Editing a minibinder against 5-formyltetrahydrofolate cyclo-ligase

The target, 5-formyltetrahydrofolate cyclo-ligase from Micrococcales: MADVVETIPEVGAAACVATYAARPSEPGTLDVLERLAARGARVLLPVLGAGLQRDWAEYAGPSDLQVRAPGRPPEPGTPPLGPEALAHADVVIAPALAVDTRGVRLGQGGGWYDRALEHTRPGTKVVAVVFPEEVYDAADRPLPVQPHDRPVDAVATPLGWRWLP

The starting design, a 73-residue minibinder: NNRGPDGAITPEELSRLFEETMAKLSRYISPAAIEEKRRRYRYALEHVGIAEAFAIFLQAQRYERYLRRLAEQ

Predicted starting complex, target first:
């Protein structure tokens, strides 16, 4: 995944990237975390706070990642920064189950990423990561849309990436 | 691949794809686990909306691919 994602101009130039630690059943992102950190970028990862609030913390390397509960993605051990910390991200790399060519992203339920993305600066690009078969041609197979969903700007797979309209 | 009235997937086609995935998963997980996934899918389709039902289908499809790859190791 890193070889693809780093060729995205906004990712290659970013001083701060908000992303996630992929689960084994997802397209892998751990190489992305390592490459961004190795070039001196600040990497923000989700941390689940009290209740249902999504929070952010700095990635401090693979040995700092902790699985806090079975089936949950790994979280950094660094102090939580608050949901507003996403405003520091120059680009966001988000998980998805599917993306269509309109930029519609279908994520795991609850709308957590859509609410988190409210904290980005205007114009911050959002890249969704999926498997190649999870990119849908919206002219033929449009994904279902919810009214509050934020469209993504690009899609990345292990095979390549592209901008979406 | 289904061509519904407005190009969107119909509930009938989505349910067919979901049941195909359940048939594949039955090789790897228990009948009780399959029935729990069916119950969550039906609830979503009937009471939440087609986007949630579609998400449940996609999660199951990813899980089947993952379990199949583990079994091939």
């Amino acid at each position: 995944m890193a070889d693809v994602v780093e060729t995205i101009p906004e990712v290659g130039a970013a001083a701060c990237v908000a992303t996630y630690a992929a689960r084994p059943s997802e397209p892998g992102t751990l190489d992305v975390l390592e490459r961004l950190a190795a070039r001196g970028a600040r990497v923000l990862l989700p941390v689940l706070g009290a209740g249902l609030q999504r929070d952010w913390a700095e990635y401090a390397g693979p040995s700092d990642l902790q699985v806090r509960a079975p089936g949950r993605p790994p979280e950094p051990g660094t102090p939580p920064l608050g949901p507003e910390a996403l405003a520091h991200a120059d680009v966001v790399i988000a998980p998805a189950l599917a993306v269509d060519t309109r930029g519609v992203r279908l994520g795991q339920g609850g709308g957590w990423y859509d609410r988190a993305l409210e904290h980005t600066r205007p114009g911050t690009k959002v890249v969704a990561v999926v498997f190649p078969e999870e990119v849908y041609d919206a002219a033929d197979r449009p994904l279902p849309v919810q009214p509050h969903d934020r469209p993504v700007d690009a899609v990345a797979t292990p095979l390549g990436w592209r901008w979406l309209p | 691949n289904n061509r519904g009235p407005d190009g969107a997937i119909t509930p009938e086609e989505l349910s067919r794809l979901f049941e195909e995935t359940m048939a594949k998963l039955s090789r790897y997980i228990s009948p009780a686990a399959i029935e729990e996934k069916r119950r969550r899918y039906r609830y979503a389709l009937e009471h939440v909306g087609i986007a949630e039902a579609f998400a449940i289908f996609l999660q199951a499809q990813r899980y089947e691919r993952y379990l199949r790859r583990l079994a091939e190791q």

The site on the target combines hydrophobic strand residues, including L97 and L106, with loops carrying P24, S25, F131, E133, E134, Y136 and the stretch from D140 to Q146. The binder meets it mainly through helix 3. Every structure here is a computed model, and every outcome a prediction rather than a measurement. Each mutant is made from the running best and compared with it.

Problem: What does S to T at position 15 do? Binder S15, in helix 1, has no steady target contact.

Solution: Predicted binding is unchanged, and the starting design stays. Threonine makes no contact either, though binder L58 now packs against target L106, and binder R62 against target E134.

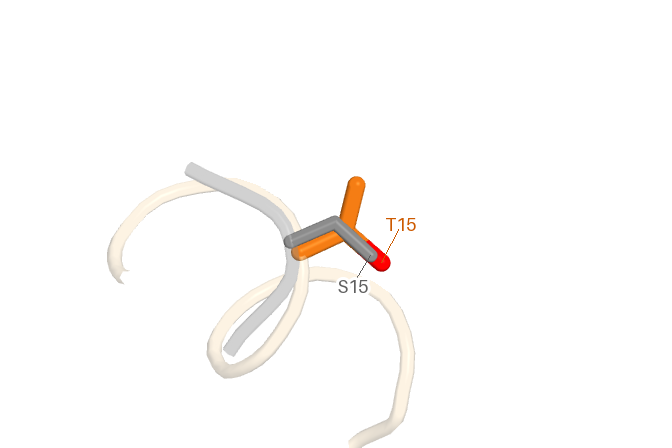
S to T at position 15, with no target residue nearby; close-ups show old side chains gray, new ones orange and target residues blue. Each close-up shows one of several predicted models, with close polar atoms joined by dashes; the text counts only contacts that most of the models share.

Problem: How does R to I at position 65 fare? In helix 3, R65 rests against target E133 and forms salt bridges with target E133 and E134.

Solution: The mutant scores below the running best and is dropped. Isoleucine holds no steady contact, probably because it lacks the reach and positive charge these glutamates favor.

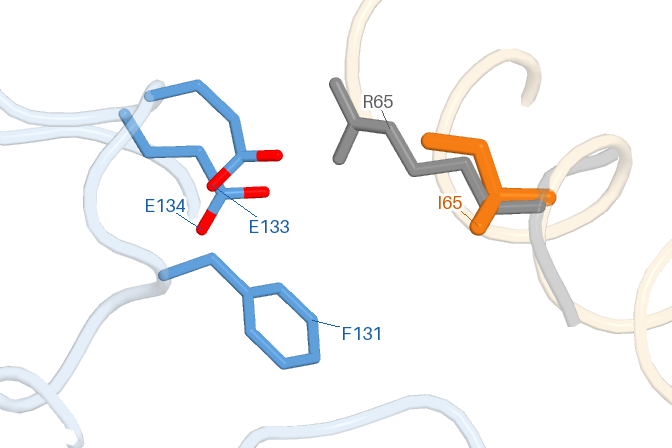
R to I at position 65, with target F131, E133 and E134.

Problem: What about Q to R at position 61? This helix 3 glutamine makes no lasting target contact.

Solution: Predicted affinity is higher, making this the running best. R61 hydrogen bonds to target Y136, and the backbone of binder G7 to target R141. Binder R65 gains packing on target F131 but loses its packing on E133 and its bridge to E134. Extra positive charge plausibly suits this acidic patch.

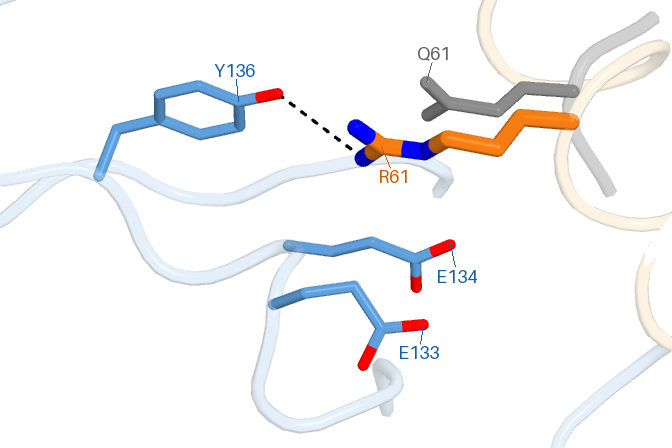
Q to R at position 61, with target E133, E134 and Y136.

Problem: Does F to M at position 57 matter? F57 sits in helix 3 without steadily touching the target.

Solution: Predicted binding holds level, so the edit is not kept. Methionine also stays out of the interface.

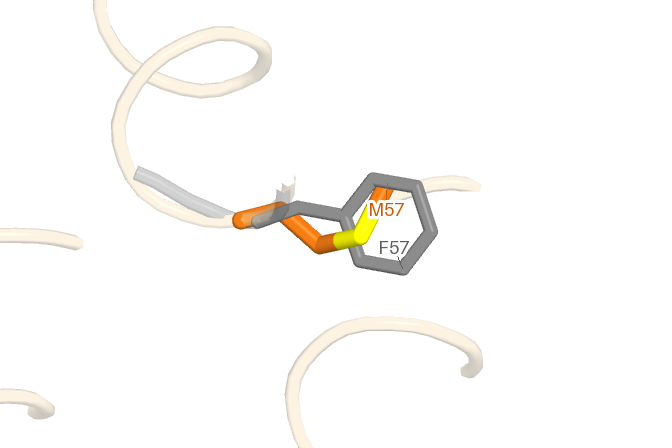
F to M at position 57, with no target residue nearby.

Problem: What happens with I to V at position 9, I to K at 50, A to P at 51 and R to Q at 62? Loop residue I9 packs on target R141. In helix 3, I50 grazes target P144, while A51 rests on target P144 and Q146. R62 hydrogen bonds to the target's A96 backbone, lies against L97 and F131, and pairs with E134.

Solution: Predicted binding is greatly reduced, and the mutant is discarded. No reliable complex emerges. Proline may distort the helix and glutamine removes a charge, but this mutant cannot separate the causes.

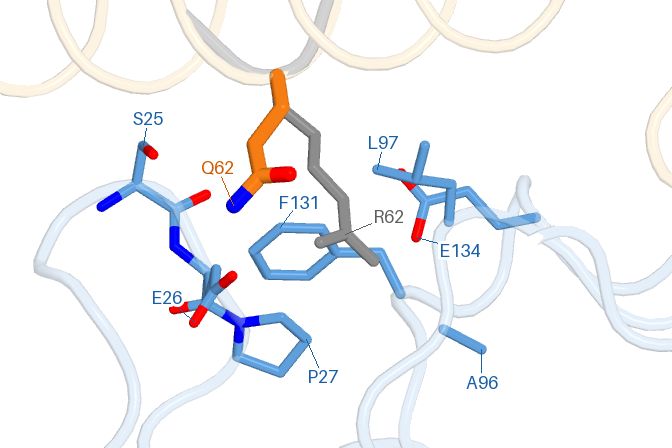
R to Q at position 62, overlaid on the earlier pose, with target A96, L97, F131 and E134.

Problem: What comes of Y to H at position 63? Y63, in helix 3, has no steady target partner.

Solution: The edit is predicted to boost binding and is carried forward. Histidine has no partner either, so the contacts leave this gain unexplained.

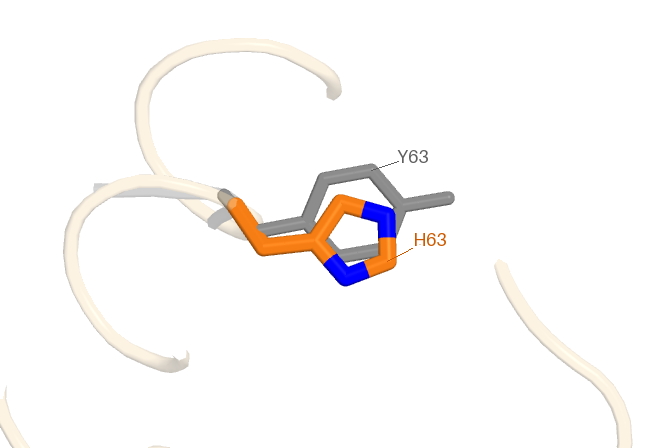
Y to H at position 63, with no target residue nearby.

Problem: What does R to Q at position 62 do alone? The arginine engages target A96, L97, F131 and E134.

Solution: This mutant scores far below the running best and is set aside. Its placement on the target is uncertain. Glutamine can hydrogen bond, but it is shorter and neutral, which apparently falls short here.

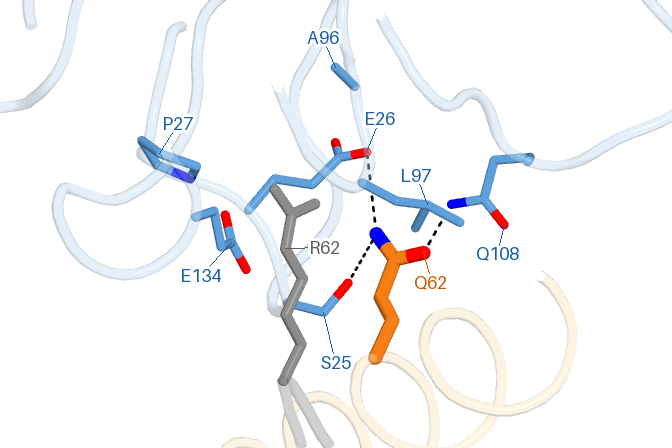
R to Q at position 62, with target A96, L97, Q108 and E134.

Problem: And R to I at position 62, replacing that same arginine and its mix of polar and packing contacts?

Solution: Predicted affinity is again far lower, and arginine stays. The model finds no convincing pose. Isoleucine might suit target L97 and F131, but its side chain offers neither a hydrogen bond nor a salt bridge.

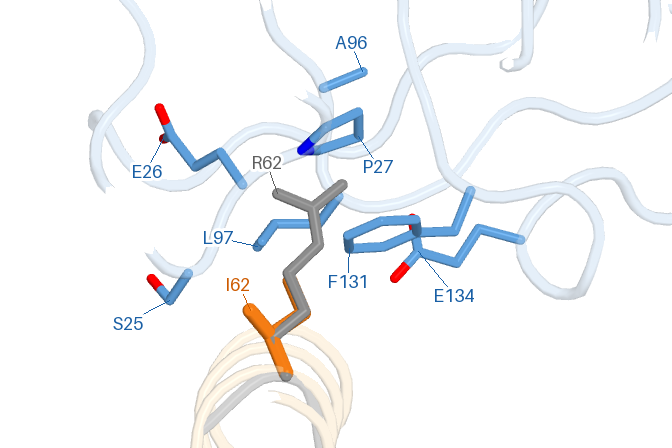
R to I at position 62, overlaid on the earlier pose, with target A96, L97, F131 and E134.

Problem: How do R to A at position 3, A to Q at 8, A to Q at 51 and Y to Q at 66 combine? In the opening loop, R3 pairs with target D140 near the like-charged R141, and A8 brushes target R141 and P142. A51 packs on target P144 and Q146, and Y66 on target P24 and S25.

Solution: The set is expected to reduce affinity sharply and is rejected. A3 only skims target R141, and Q8 target P142. Q51 retains just target P144, and Q66 just target S25. Thinner contact at both ends of the interface may be responsible.

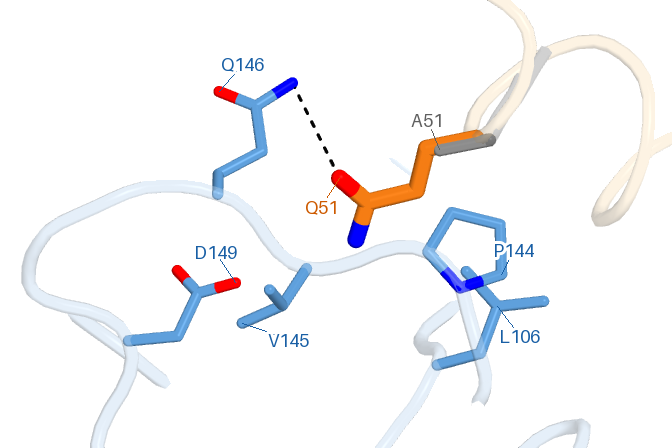
A to Q at position 51, with target L106, P144 and Q146.

Problem: What follows from A to G at position 8? This loop alanine lightly touches target R141 and P142.

Solution: Predicted affinity is about the same, and alanine remains. Glycine still brushes target P142, suggesting the methyl group adds little.

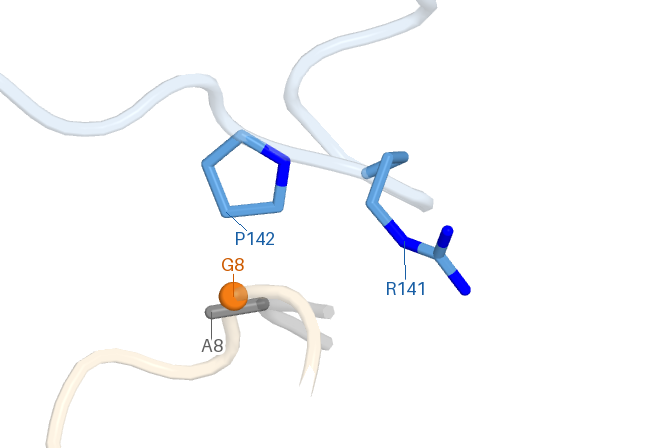
A to G at position 8, with target R141 and P142.

Problem: What is the effect of R to E at position 69? R69, late in helix 3, lacks steady target contact.

Solution: Predicted binding is essentially unchanged, so the running best stands. Glutamate also finds no partner, which may be why reversing the charge is tolerated.

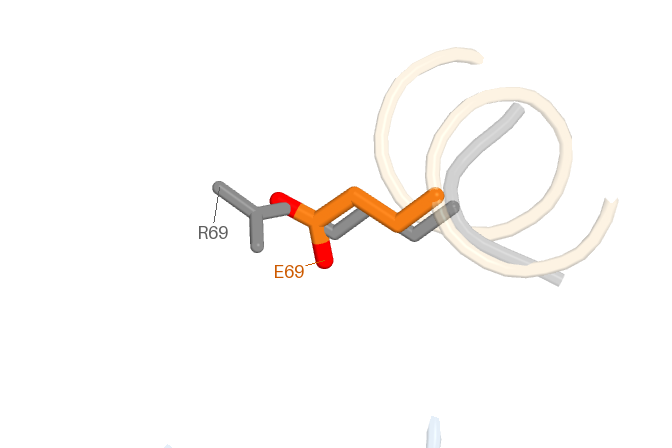
R to E at position 69, with no target residue nearby.

Problem: Where does G to R at position 7 lead? The backbone of this loop glycine hydrogen bonds to target R141.

Solution: The mutant scores level with the running best and is not adopted. R7 bonds to the target's A139 backbone instead, seemingly an even trade.

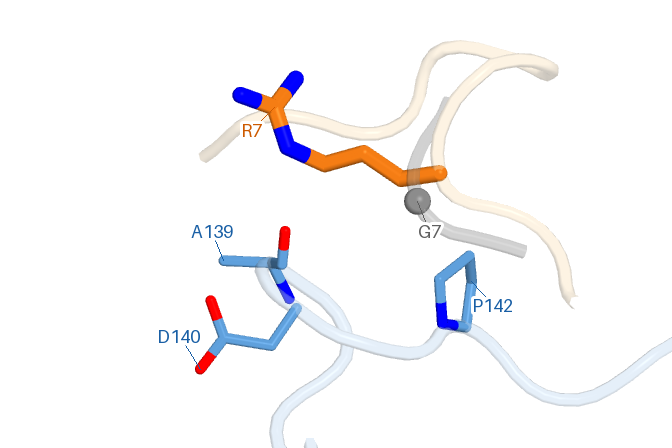
G to R at position 7, with target A139, D140 and P142.

Problem: How about E to I at position 13? From helix 1, E13 forms a salt bridge with target R141.

Solution: The edit is predicted to diminish binding and is left behind. Isoleucine makes no steady contact. Binder R3 now packs on target R141, but this probably cannot replace an opposite charge.

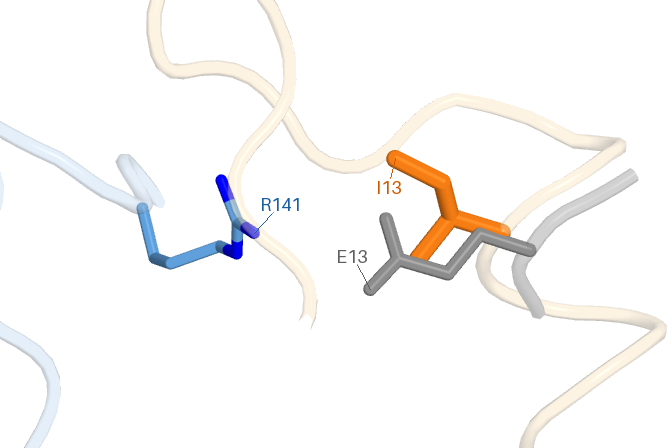
E to I at position 13, with target R141.

Problem: What does R to K at position 3 change? R3 bridges to target D140 while sitting close to target R141.

Solution: Predicted binding hardly moves, and R3 is retained. Lysine keeps no steady contact, so perhaps losing the attraction is offset by escaping the repulsion.

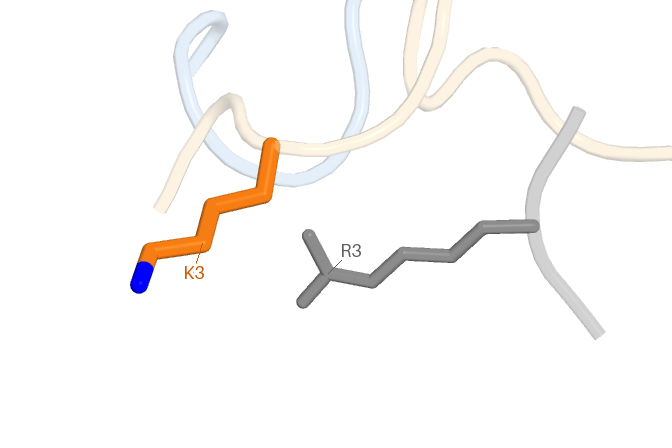
R to K at position 3, with the old binder overlaid on the new pose and no target residue nearby.

Problem: How does the interface take L to Q at position 58? In helix 3, L58 packs against target L97.

Solution: Predicted affinity is much lower, so leucine stays. Q58 hydrogen bonds to the target's L97 backbone and Y136 and packs on A98, while binder G7 loses its bond to target R141. The new bonds likely fail to repay the cost of stripping water from an amide in a hydrophobic spot.

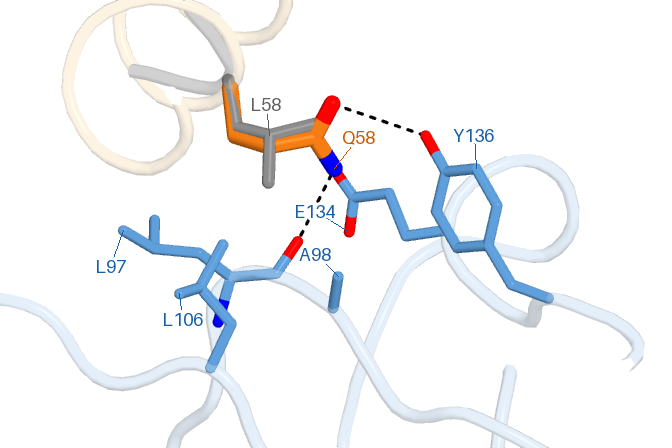
L to Q at position 58, with target L97, A98, L106 and Y136.

Problem: What results from G to A at position 4, A to R at 8, F to M at 57 and A to S at 60? A8 grazes target R141 and P142; loop residue G4 and helix 3 residues F57 and A60 make no steady contact.

Solution: Predicted binding is improved, and all four edits enter the running best. R8 grazes the same residues, and the others still lack contacts. Binder F54 and R61 actually lose their packing and hydrogen bond, respectively, with target Y136. The contacts do not account for the gain, and no single edit can be credited.

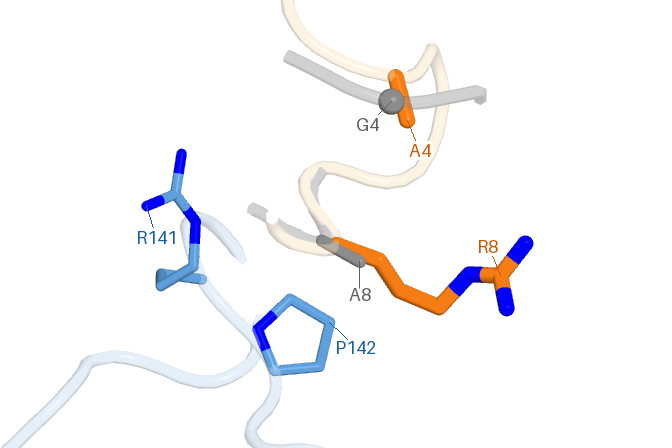
A to R at position 8 and G to A at position 4, with target R141 and P142.

Problem: What about D to E at position 6, R to Y at 8, F to M at 54 and R to W at 61? In the loop, D6 skims target P142, and R8 target R141 and P142. In helix 3, F54 packs on target L106, L143 and P144, while R61 brushes target Y136.

Solution: The mutant scores far below the running best and goes no further. E6 loses contact, but Y8 packs on target R141 and P142, M54 adds target Y136, and W61 lies against target E133 and E134. Binder R3 loses its hold on target D140. Trading positive charge for aromatic bulk beside those glutamates may hurt, though the edits cannot be disentangled.

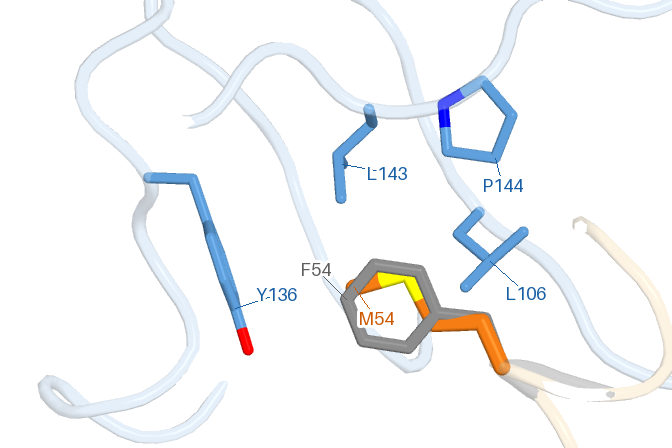
F to M at position 54, with target L106, Y136, L143 and P144.

Problem: How do Q to F at position 59, R to L at 61, R to Y at 62 and R to L at 65 fare together? Along helix 3, Q59 packs on target L97, R61 brushes target Y136, R62 engages target A96, L97, F131 and E134, and R65 meets target F131 and E133.

Solution: Predicted binding is severely reduced, and the running best is kept. No trustworthy pose is found. Removing the arginines facing an acidic loop is a likely cause, consistent with the single edits at 62 and 65.

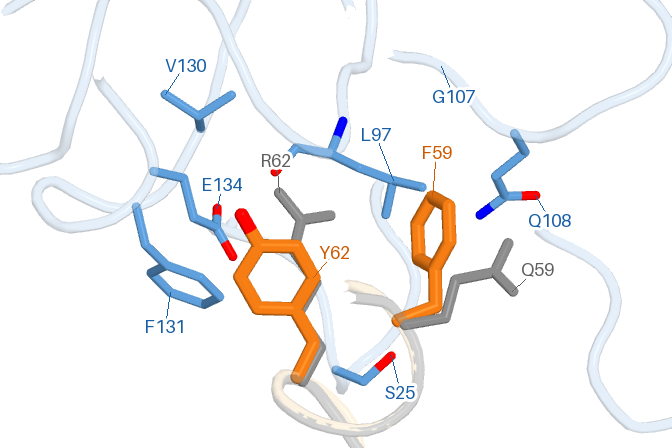
R to Y at position 62 and Q to F at position 59, overlaid on the earlier pose, with target L97, Q108, F131 and E134.

The best design overall: NNRAPDGRITPEELSRLFEETMAKLSRYISPAAIEEKRRRYRYALEHVGIAEAFAIMLQSRRHERYLRRLAEQ

It carries G to A at position 4, A to R at 8, F to M at 57, A to S at 60, Q to R at 61 and Y to H at 63. It scores far above the start, with a confidently modelled interface.

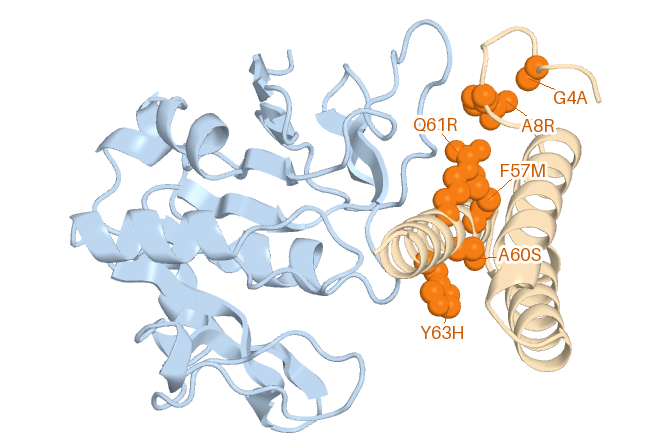
The final complex, with the target pale blue, the binder pale orange and side chains that differ from the start as orange spheres.

Against this target, the predictions favor a helix with hydrophobic packing beside positive charge. Binder L58 supplies a nonpolar side chain for target L97, with F54 against target L106, L143 and P144. Binder A51 on target P144 and Y66 on target P24 and S25 flank this core, though neither was edited alone. Arginine is strongly favored at binder position 62, where it combines packing, a backbone hydrogen bond and a salt bridge to target E134. It is also preferred at 61 and 65, near the same acidic loop, while binder E13 provides a negative partner for target R141.

Binder positions 3, 7, 8, 15, 57 and 69 tolerate the single edits tried. The predictions argue against neutralizing positions 13, 62 or 65, placing a polar amide at 58, or assuming that more contacts mean a better design.